# Fitting a minibinder to Endonuclease VII

A tryptophan offers its broad aromatic face from a helix of our target, Endonuclease VII from an unclassified Bendigovirus. Our 68-residue minibinder meets it with helical side chains. All structures and outcomes here are computed, not measured.

Target sequence: MGGTWVHRLTDVDTDTKTAICAQCGPVDVKVARNKSPRCMEAVRAEYLVRERPPGHRWPKQEYTPDVWRKQAYGMEAGEFDMMRKRQRNRCAICKRRRKLFVDHDHKTGKVRGLLCHHCNTGIGMLEDSPIYMRRAITYVKKHRCQGDES

Starting binder: MDPREAVEEMSPDTREIFEEFFYGHPGPENPALIRMLIDLLADEFGLTEEEAERLYEALSYYYRHELQ

In silico complex, binder last:
Amino acid sequence: MGGTWVHRLTDVDTDTKTAICAQCGPVDVKVARNKSPRCMEAVRAEYLVRERPPGHRWPKQEYTPDVWRKQAYGMEAGEFDMMRKRQRNRCAICKRRRKLFVDHDHKTGKVRGLLCHHCNTGIGMLEDSPIYMRRAITYVKKHRCQGDES
Amino acid sequence: MDPREAVEEMSPDTREIFEEFFYGHPGPENPALIRMLIDLLADEFGLTEEEAERLYEALSYYYRHELQ
């Protein structure tokens, strides 16, 4: 059984990209433009049985996100999930429930926490500079409301 | 291969890795990590090294300008 109706979703949360699957319980969802969200476990199952394209080489070691994070950031297996649970699926900056990504200090390589894409991009566009970020705060407060800001 | 098609056809694990690289890491790119991504594309899609490098460049542009 592998049809999409077996993996029917409820409680779809487009902010965190999660849902409740009738087959699997709580799951991540695959979202694509102009398509209904899909249970990620169903997507994984389909991928495992799909016909390989012509010219494919061979399954070498399986690259999982945890393997990638170990190689890229020195994070141990399961550490990302522990951090995500500790942050309750909330971005460390905006505090909204979102899909989260590892953030790290470019100079030290040290993992700082998990951020949503927007916050990660935003601090990067300000060059990770606390000085620019402080100036941005001052600028926004100066121009936001006619002296009513706390 | 069209980068839009590649994103749709990636395995879930590969897609999460690419999202982690492009959405989670602002700053200068690490050549060793880029080589790993290119090798992953070659393995996943049955591409030559040159084809995978071209797909990587197209995906890099797509992730930074069109999927944002």

Each candidate modifies the binder that is the running best at the time.

## Candidate 1

Problem: Asp13, in the binder's second helix, forms a salt bridge with target Arg44 and packs against target Pro65. What does D13I do to predicted affinity?

Solution: It reduces it. Isoleucine only grazes the target around Pro65 and cannot pair with Arg44, which probably explains the loss.

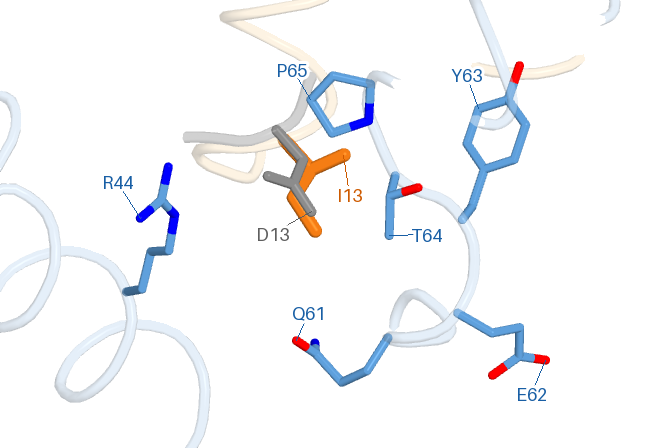
D13I near target Arg44 and Pro65, with the old side chain gray, the new one orange and target residues blue. The close-ups each come from a single predicted structure, whose polar contacts are dashed; a bond that most other predictions lack is treated as absent in the text.

## Candidate 2

Problem: Second-helix Glu20 pairs with target Arg69, hydrogen-bonds to the Val102 backbone and lies against Tyr73 and Phe101. Third-helix Leu40 rests on target Tyr63. Do E20L and L40R damage predicted binding?

Solution: They do. No reliable pose emerges, so we can neither read new contacts nor divide the blame.

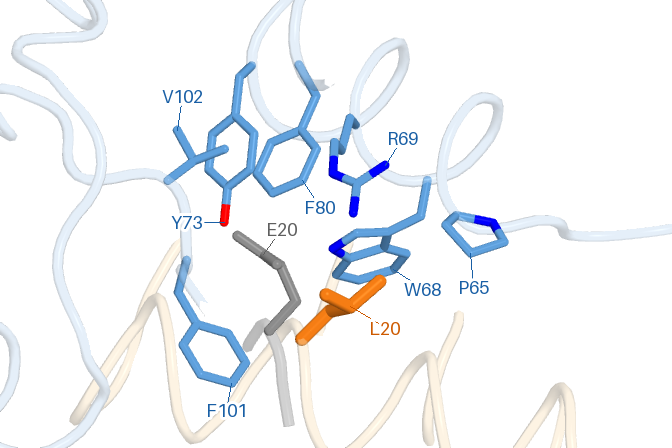
E20L amid target Arg69, Tyr73, Phe101 and Val102.

## Candidate 3

Problem: Second-helix Arg15 hydrogen-bonds to the backbone of target Val31 but sits near target Lys30, another positive charge. Gain, loss or no change from R15E?

Solution: A predicted gain, and R15E is kept. Glu15 pairs with Lys30, while binder Glu8 picks up target Lys35. Relief from repulsion likely helps.

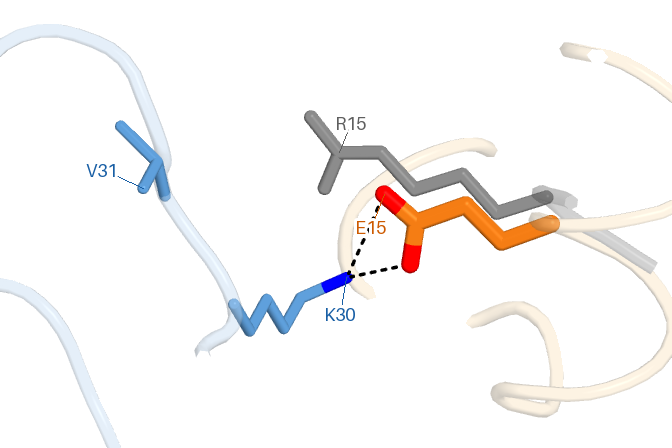
R15E beside target Lys30 and Val31.

## Candidate 4

Problem: Binder Asp13 pairs with target Arg44, and binder Leu40 leans on target Tyr63. Does predicted binding rise after D13P and L40D?

Solution: No, it falls sharply. Asp40 hydrogen-bonds to Tyr63, but Pro13 hardly reaches the target. Binder Glu16 trades target Arg69 for Arg44, and binder Glu9 loses target Arg50. Disrupted charge pairing may be responsible, though neither change is isolated.

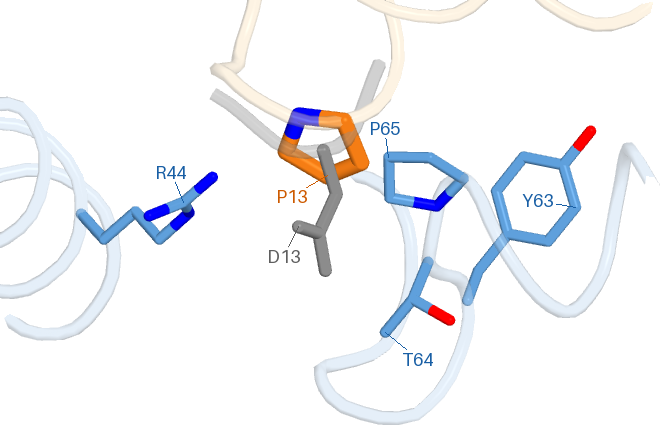
D13P near target Arg44 and Pro65.

## Candidate 5

Problem: Second-helix Phe21 packs against the target's tryptophan, Trp68, while Gly46, in a binder loop, skims target Gly55 and His56. True or false: the F21W, G46H variant is predicted to bind less tightly than the running best.

Solution: True. Trp21 still meets Trp68, and His46 finds no lasting partner. The contacts do not explain the decline.

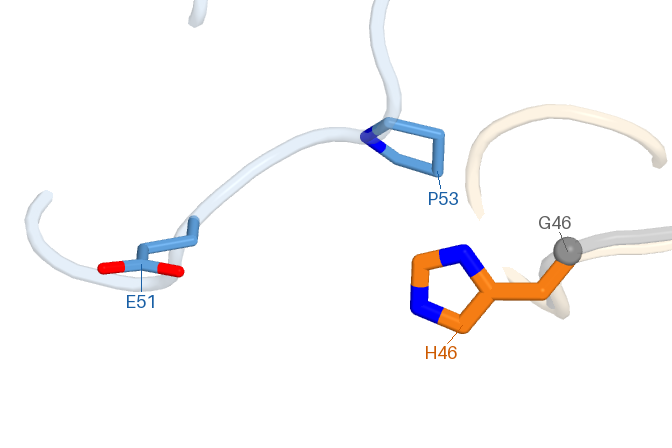
G46H near target Glu51 and Pro53, with the old binder laid onto the new pose.

## Candidate 6

Problem: First-helix Val7 makes a backbone hydrogen bond to target Lys30, and second-helix Glu19 pairs with target Lys99. What do V7I and E19Q do to predicted affinity?

Solution: They leave it about the same, and neither is kept. Both new residues merely brush their partners, suggesting that these links are dispensable.

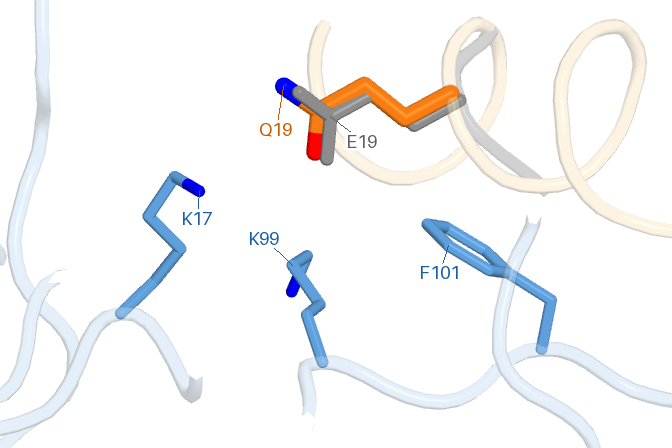
E19Q near target Lys17, Lys99 and Phe101.

## Candidate 7

Problem: Second-helix Tyr23 packs against target Phe101 and His117. In the following binder loop, His25 now only grazes target Tyr73, His104, His106 and Asn120. Do Y23F and H25G damage predicted binding?

Solution: They don't; it improves, and both are kept. Phe23 retains the packing, while Gly25 hydrogen-bonds to target Val102, backbone to backbone. Binder Asp43 gains a similar bond to target Arg57. Glycine's smallness and flexibility may let the loop approach the target's strand.

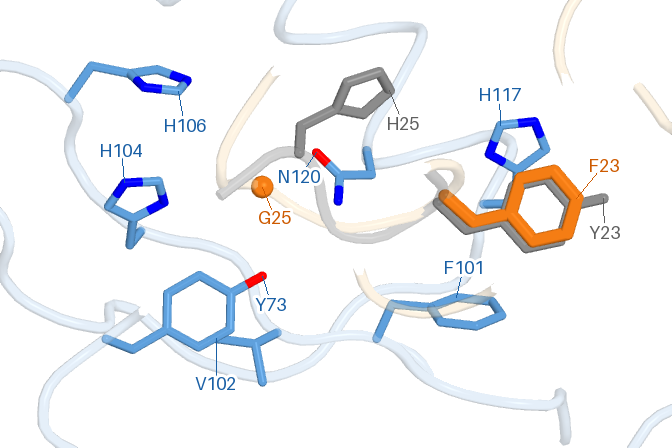
H25G and Y23F near target Phe101, Val102, His104 and His117.

## Candidate 8

Problem: Binder Glu20 now pairs with target Arg69, hydrogen-bonds to Tyr73 and the Val102 backbone, and touches Trp68 and Phe101. Gain, loss or no change from E20L alone?

Solution: A large predicted loss. Leucine packs against target Pro65, Trp68 and Arg69 but makes none of those polar bonds. For all its aromatic walls, this pocket seems to need a carboxylate.

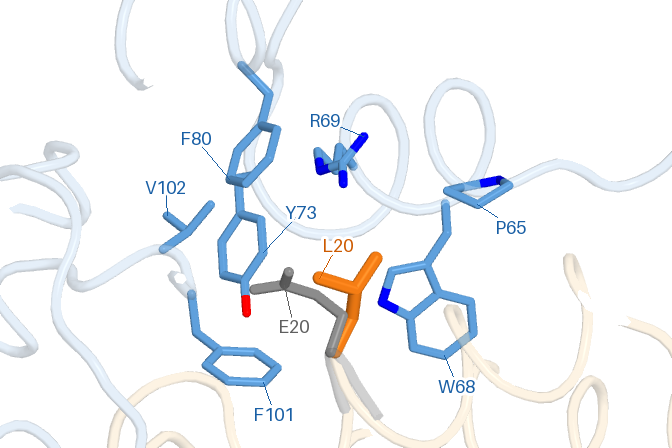
E20L among target Pro65, Trp68, Arg69 and Tyr73.

## Candidate 9

Problem: Binder Phe23 lies against target Phe101 and His117. Does predicted binding rise when F23Y restores the hydroxyl?

Solution: No, it stays flat, and Phe23 remains. Tyrosine packs against the same pair. Since either ring serves, H25G probably supplied the gain in candidate 7.

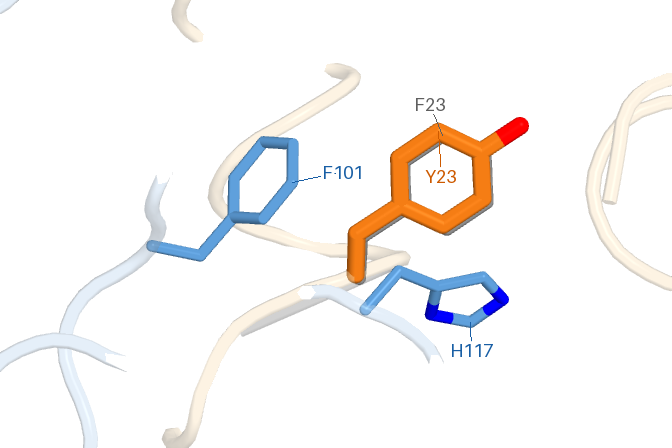
F23Y against target Phe101 and His117.

## Candidate 10

Problem: In the second helix, Pro12 nestles against target Met40, Val43 and Arg44, while Glu16 touches target Pro65 and pairs with Arg69. True or false: the P12D, E16N variant is predicted to bind less tightly than the running best.

Solution: True, and by a wide margin. Without a trustworthy pose, we can only suspect the charge placed against a greasy patch, the removal of Glu16's charge, or both.

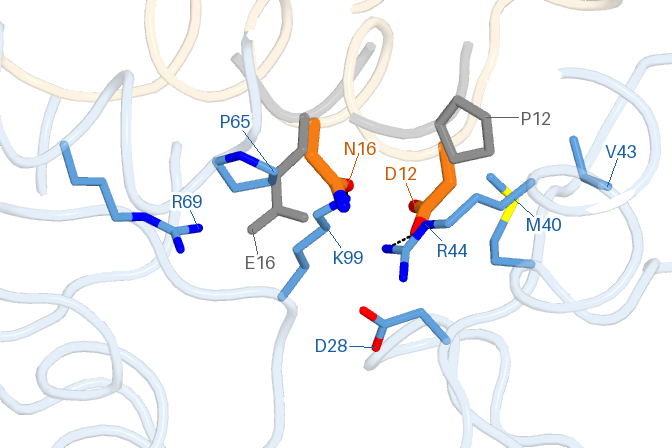
P12D and E16N near target Met40, Val43, Arg44 and Arg69.

## Candidate 11

Problem: Binder Glu19 pairs with target Lys99, and third-helix Met36 packs against target Tyr63, Trp68 and Gln71. What do E19D and M36I do to predicted affinity?

Solution: They leave it roughly where it was, so neither is adopted. Asp19 still reaches Lys99, and Ile36 gives up Gln71 but holds both aromatic rings, which apparently suffices.

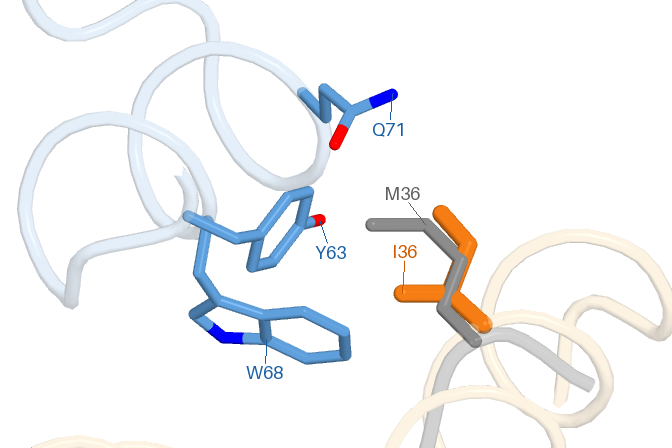
M36I beside target Tyr63, Trp68 and Gln71.

## Candidate 12

Problem: Binder Glu15 pairs with target Lys30, and binder Met36 still meets target Tyr63, Trp68 and Gln71. Do E15Q and M36I damage predicted binding?

Solution: They don't; it is stable, and the running best stands. Ile36 covers both rings, while Gln15 scarcely contacts Lys30. Perhaps removing arginine mattered more in candidate 3 than adding a salt bridge.

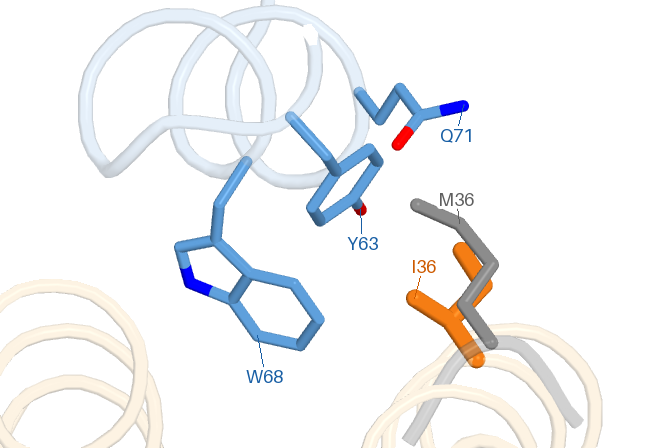
M36I with target Tyr63, Trp68 and Gln71.

## Candidate 13

Problem: In the third helix, Met36 touches target Tyr63, Trp68 and Gln71, whereas Ala42 has no steady target contact. Gain, loss or no change from M36I with A42E?

Solution: A predicted gain, and both carry forward. Ile36 packs against the two rings, Glu42 finds no regular partner, and binder Glu8 adds a salt bridge to target Arg38. Extra negative charge might suit this basic surface, but neither change is tested alone, and their own contacts do not explain the gain.

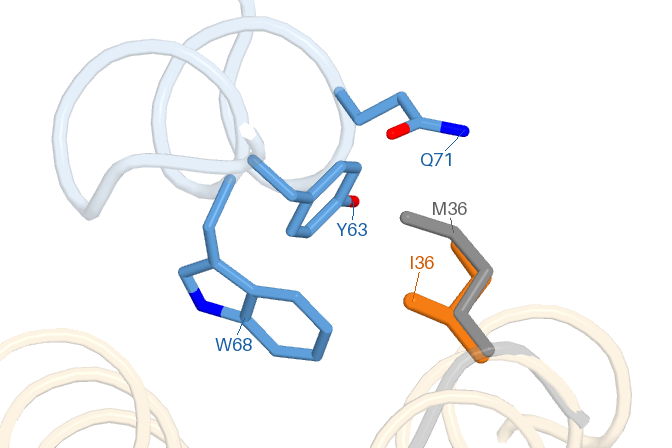
M36I facing target Tyr63, Trp68 and Gln71.

## Candidate 14

Problem: Binder Glu20 still bonds to target Arg69, Tyr73 and the Val102 backbone. Does predicted binding rise after E20K?

Solution: No, it falls steeply. Lysine touches target Trp68 but loses those bonds and brings positive charge next to Arg69, which binder Glu16 also releases. Repulsion probably compounds the missing carboxylate.

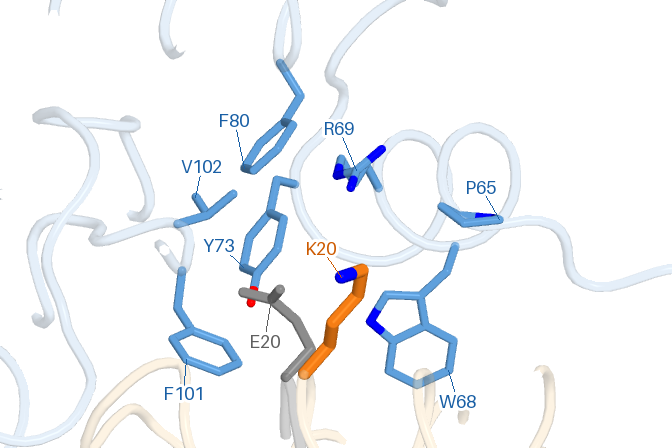
E20K near target Trp68, Arg69 and Tyr73.

## Candidate 15

Problem: Binder Glu20 holds the same polar partners, and binder Leu40 rests on target Tyr63. True or false: the E20L, L40M variant is predicted to bind less tightly than the running best.

Solution: True, far less tightly. Met40 preserves the Tyr63 contact, while Leu20 offers only packing against target Pro65, Trp68 and Phe101. Candidate 8 makes E20L the likely cause.

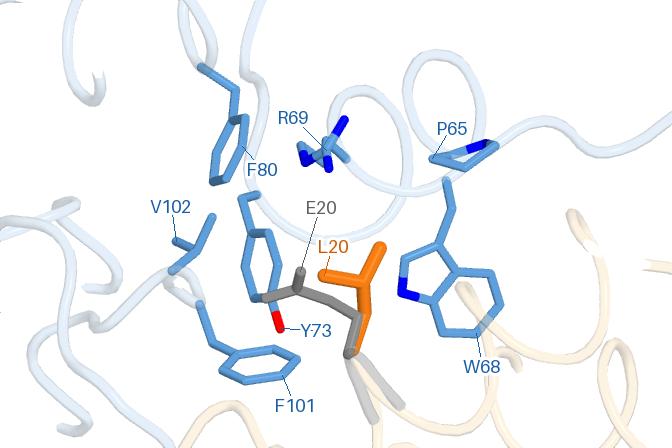
E20L near target Pro65, Trp68, Arg69 and Phe101.

## Candidate 16

Problem: First-helix Glu8 pairs with target Lys35 and Arg38, and binder Glu15 with target Lys30. What do E8M and E15Q do to predicted affinity?

Solution: They reduce it. Met8 packs against target Ala32 and Lys35, Gln15 just brushes Lys30, and their salt bridges disappear. E15Q is tolerated in candidate 12, so suspicion falls on E8M, though the combined loss of charge could be the cause.

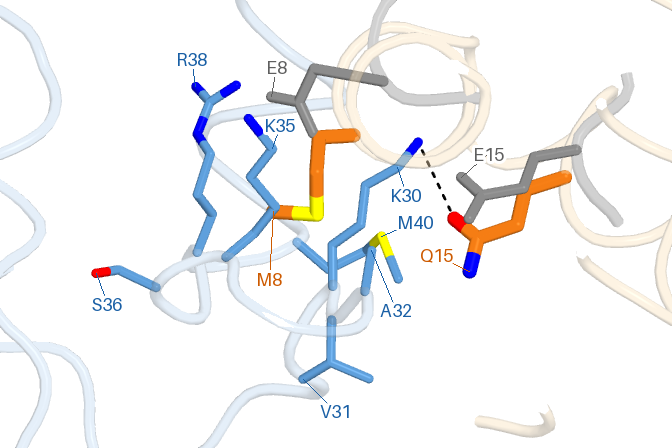
E8M and E15Q near target Lys30, Ala32, Lys35 and Arg38.

## Candidate 17

Problem: Ser11, in a binder loop, touches target Tyr47. Third-helix Asp43 holds target Arg57 through a salt bridge and a backbone hydrogen bond. Do S11T and D43E damage predicted binding?

Solution: They do; it suffers. Thr11 keeps Tyr47, but Glu43 only skims the Arg57 loop, and binder Glu8 loses target Arg38. The longer acid may fit poorly, although threonine could also shift the pose.

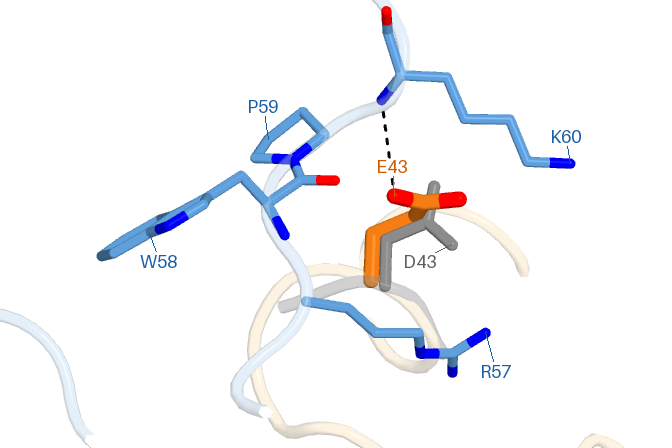
D43E beside target Arg57, Trp58, Pro59 and Lys60.

## What the predictions favor

Candidate 13 is the overall best, carrying R15E, Y23F, H25G, M36I and A42E. Its modelled interface is confident, and its predicted binding is far better than the starting binder's.

Final binder: MDPREAVEEMSPDTEEIFEEFFFGGPGPENPALIRILIDLLEDEFGLTEEEAERLYEALSYYYRHELQ

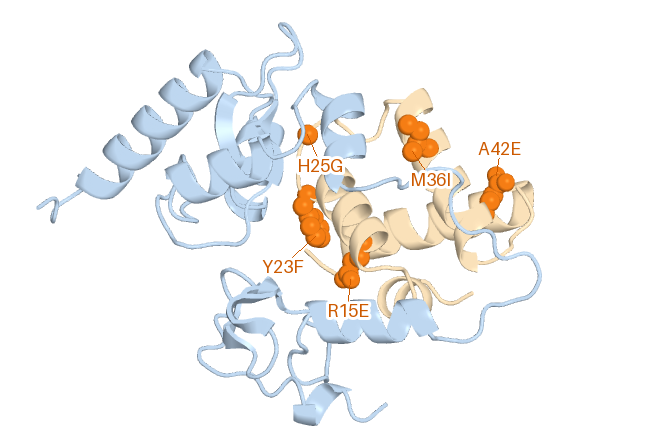
The final complex, with the target pale blue, the binder pale orange and side chains that differ from the start as orange spheres.

The predictions favor a hydrophobic core surrounded by well-placed acids. Binder Ile17, Phe21, Leu33, Ile36 and Leu37 gather on target Trp68, with Leu40 on target Tyr63 and Pro12 against target Met40 and Val43. Binder position 23 takes either phenylalanine or tyrosine, and glycine at 25 appears to let the backbones meet.

The clearest preference is for binder Glu20, which links target Arg69, Tyr73 and Val102. Binder Asp13, facing target Arg44, is also favored, as are Glu8, Glu16 and Asp43 on the less certain evidence of paired changes. Positions 15 and 19 seem to tolerate neutral glutamine.

The models argue against arginine at binder position 15, leucine or lysine at 20, and trading Asp13 for a hydrophobic residue. On this target, added packing is not expected to replace a well-placed carboxylate.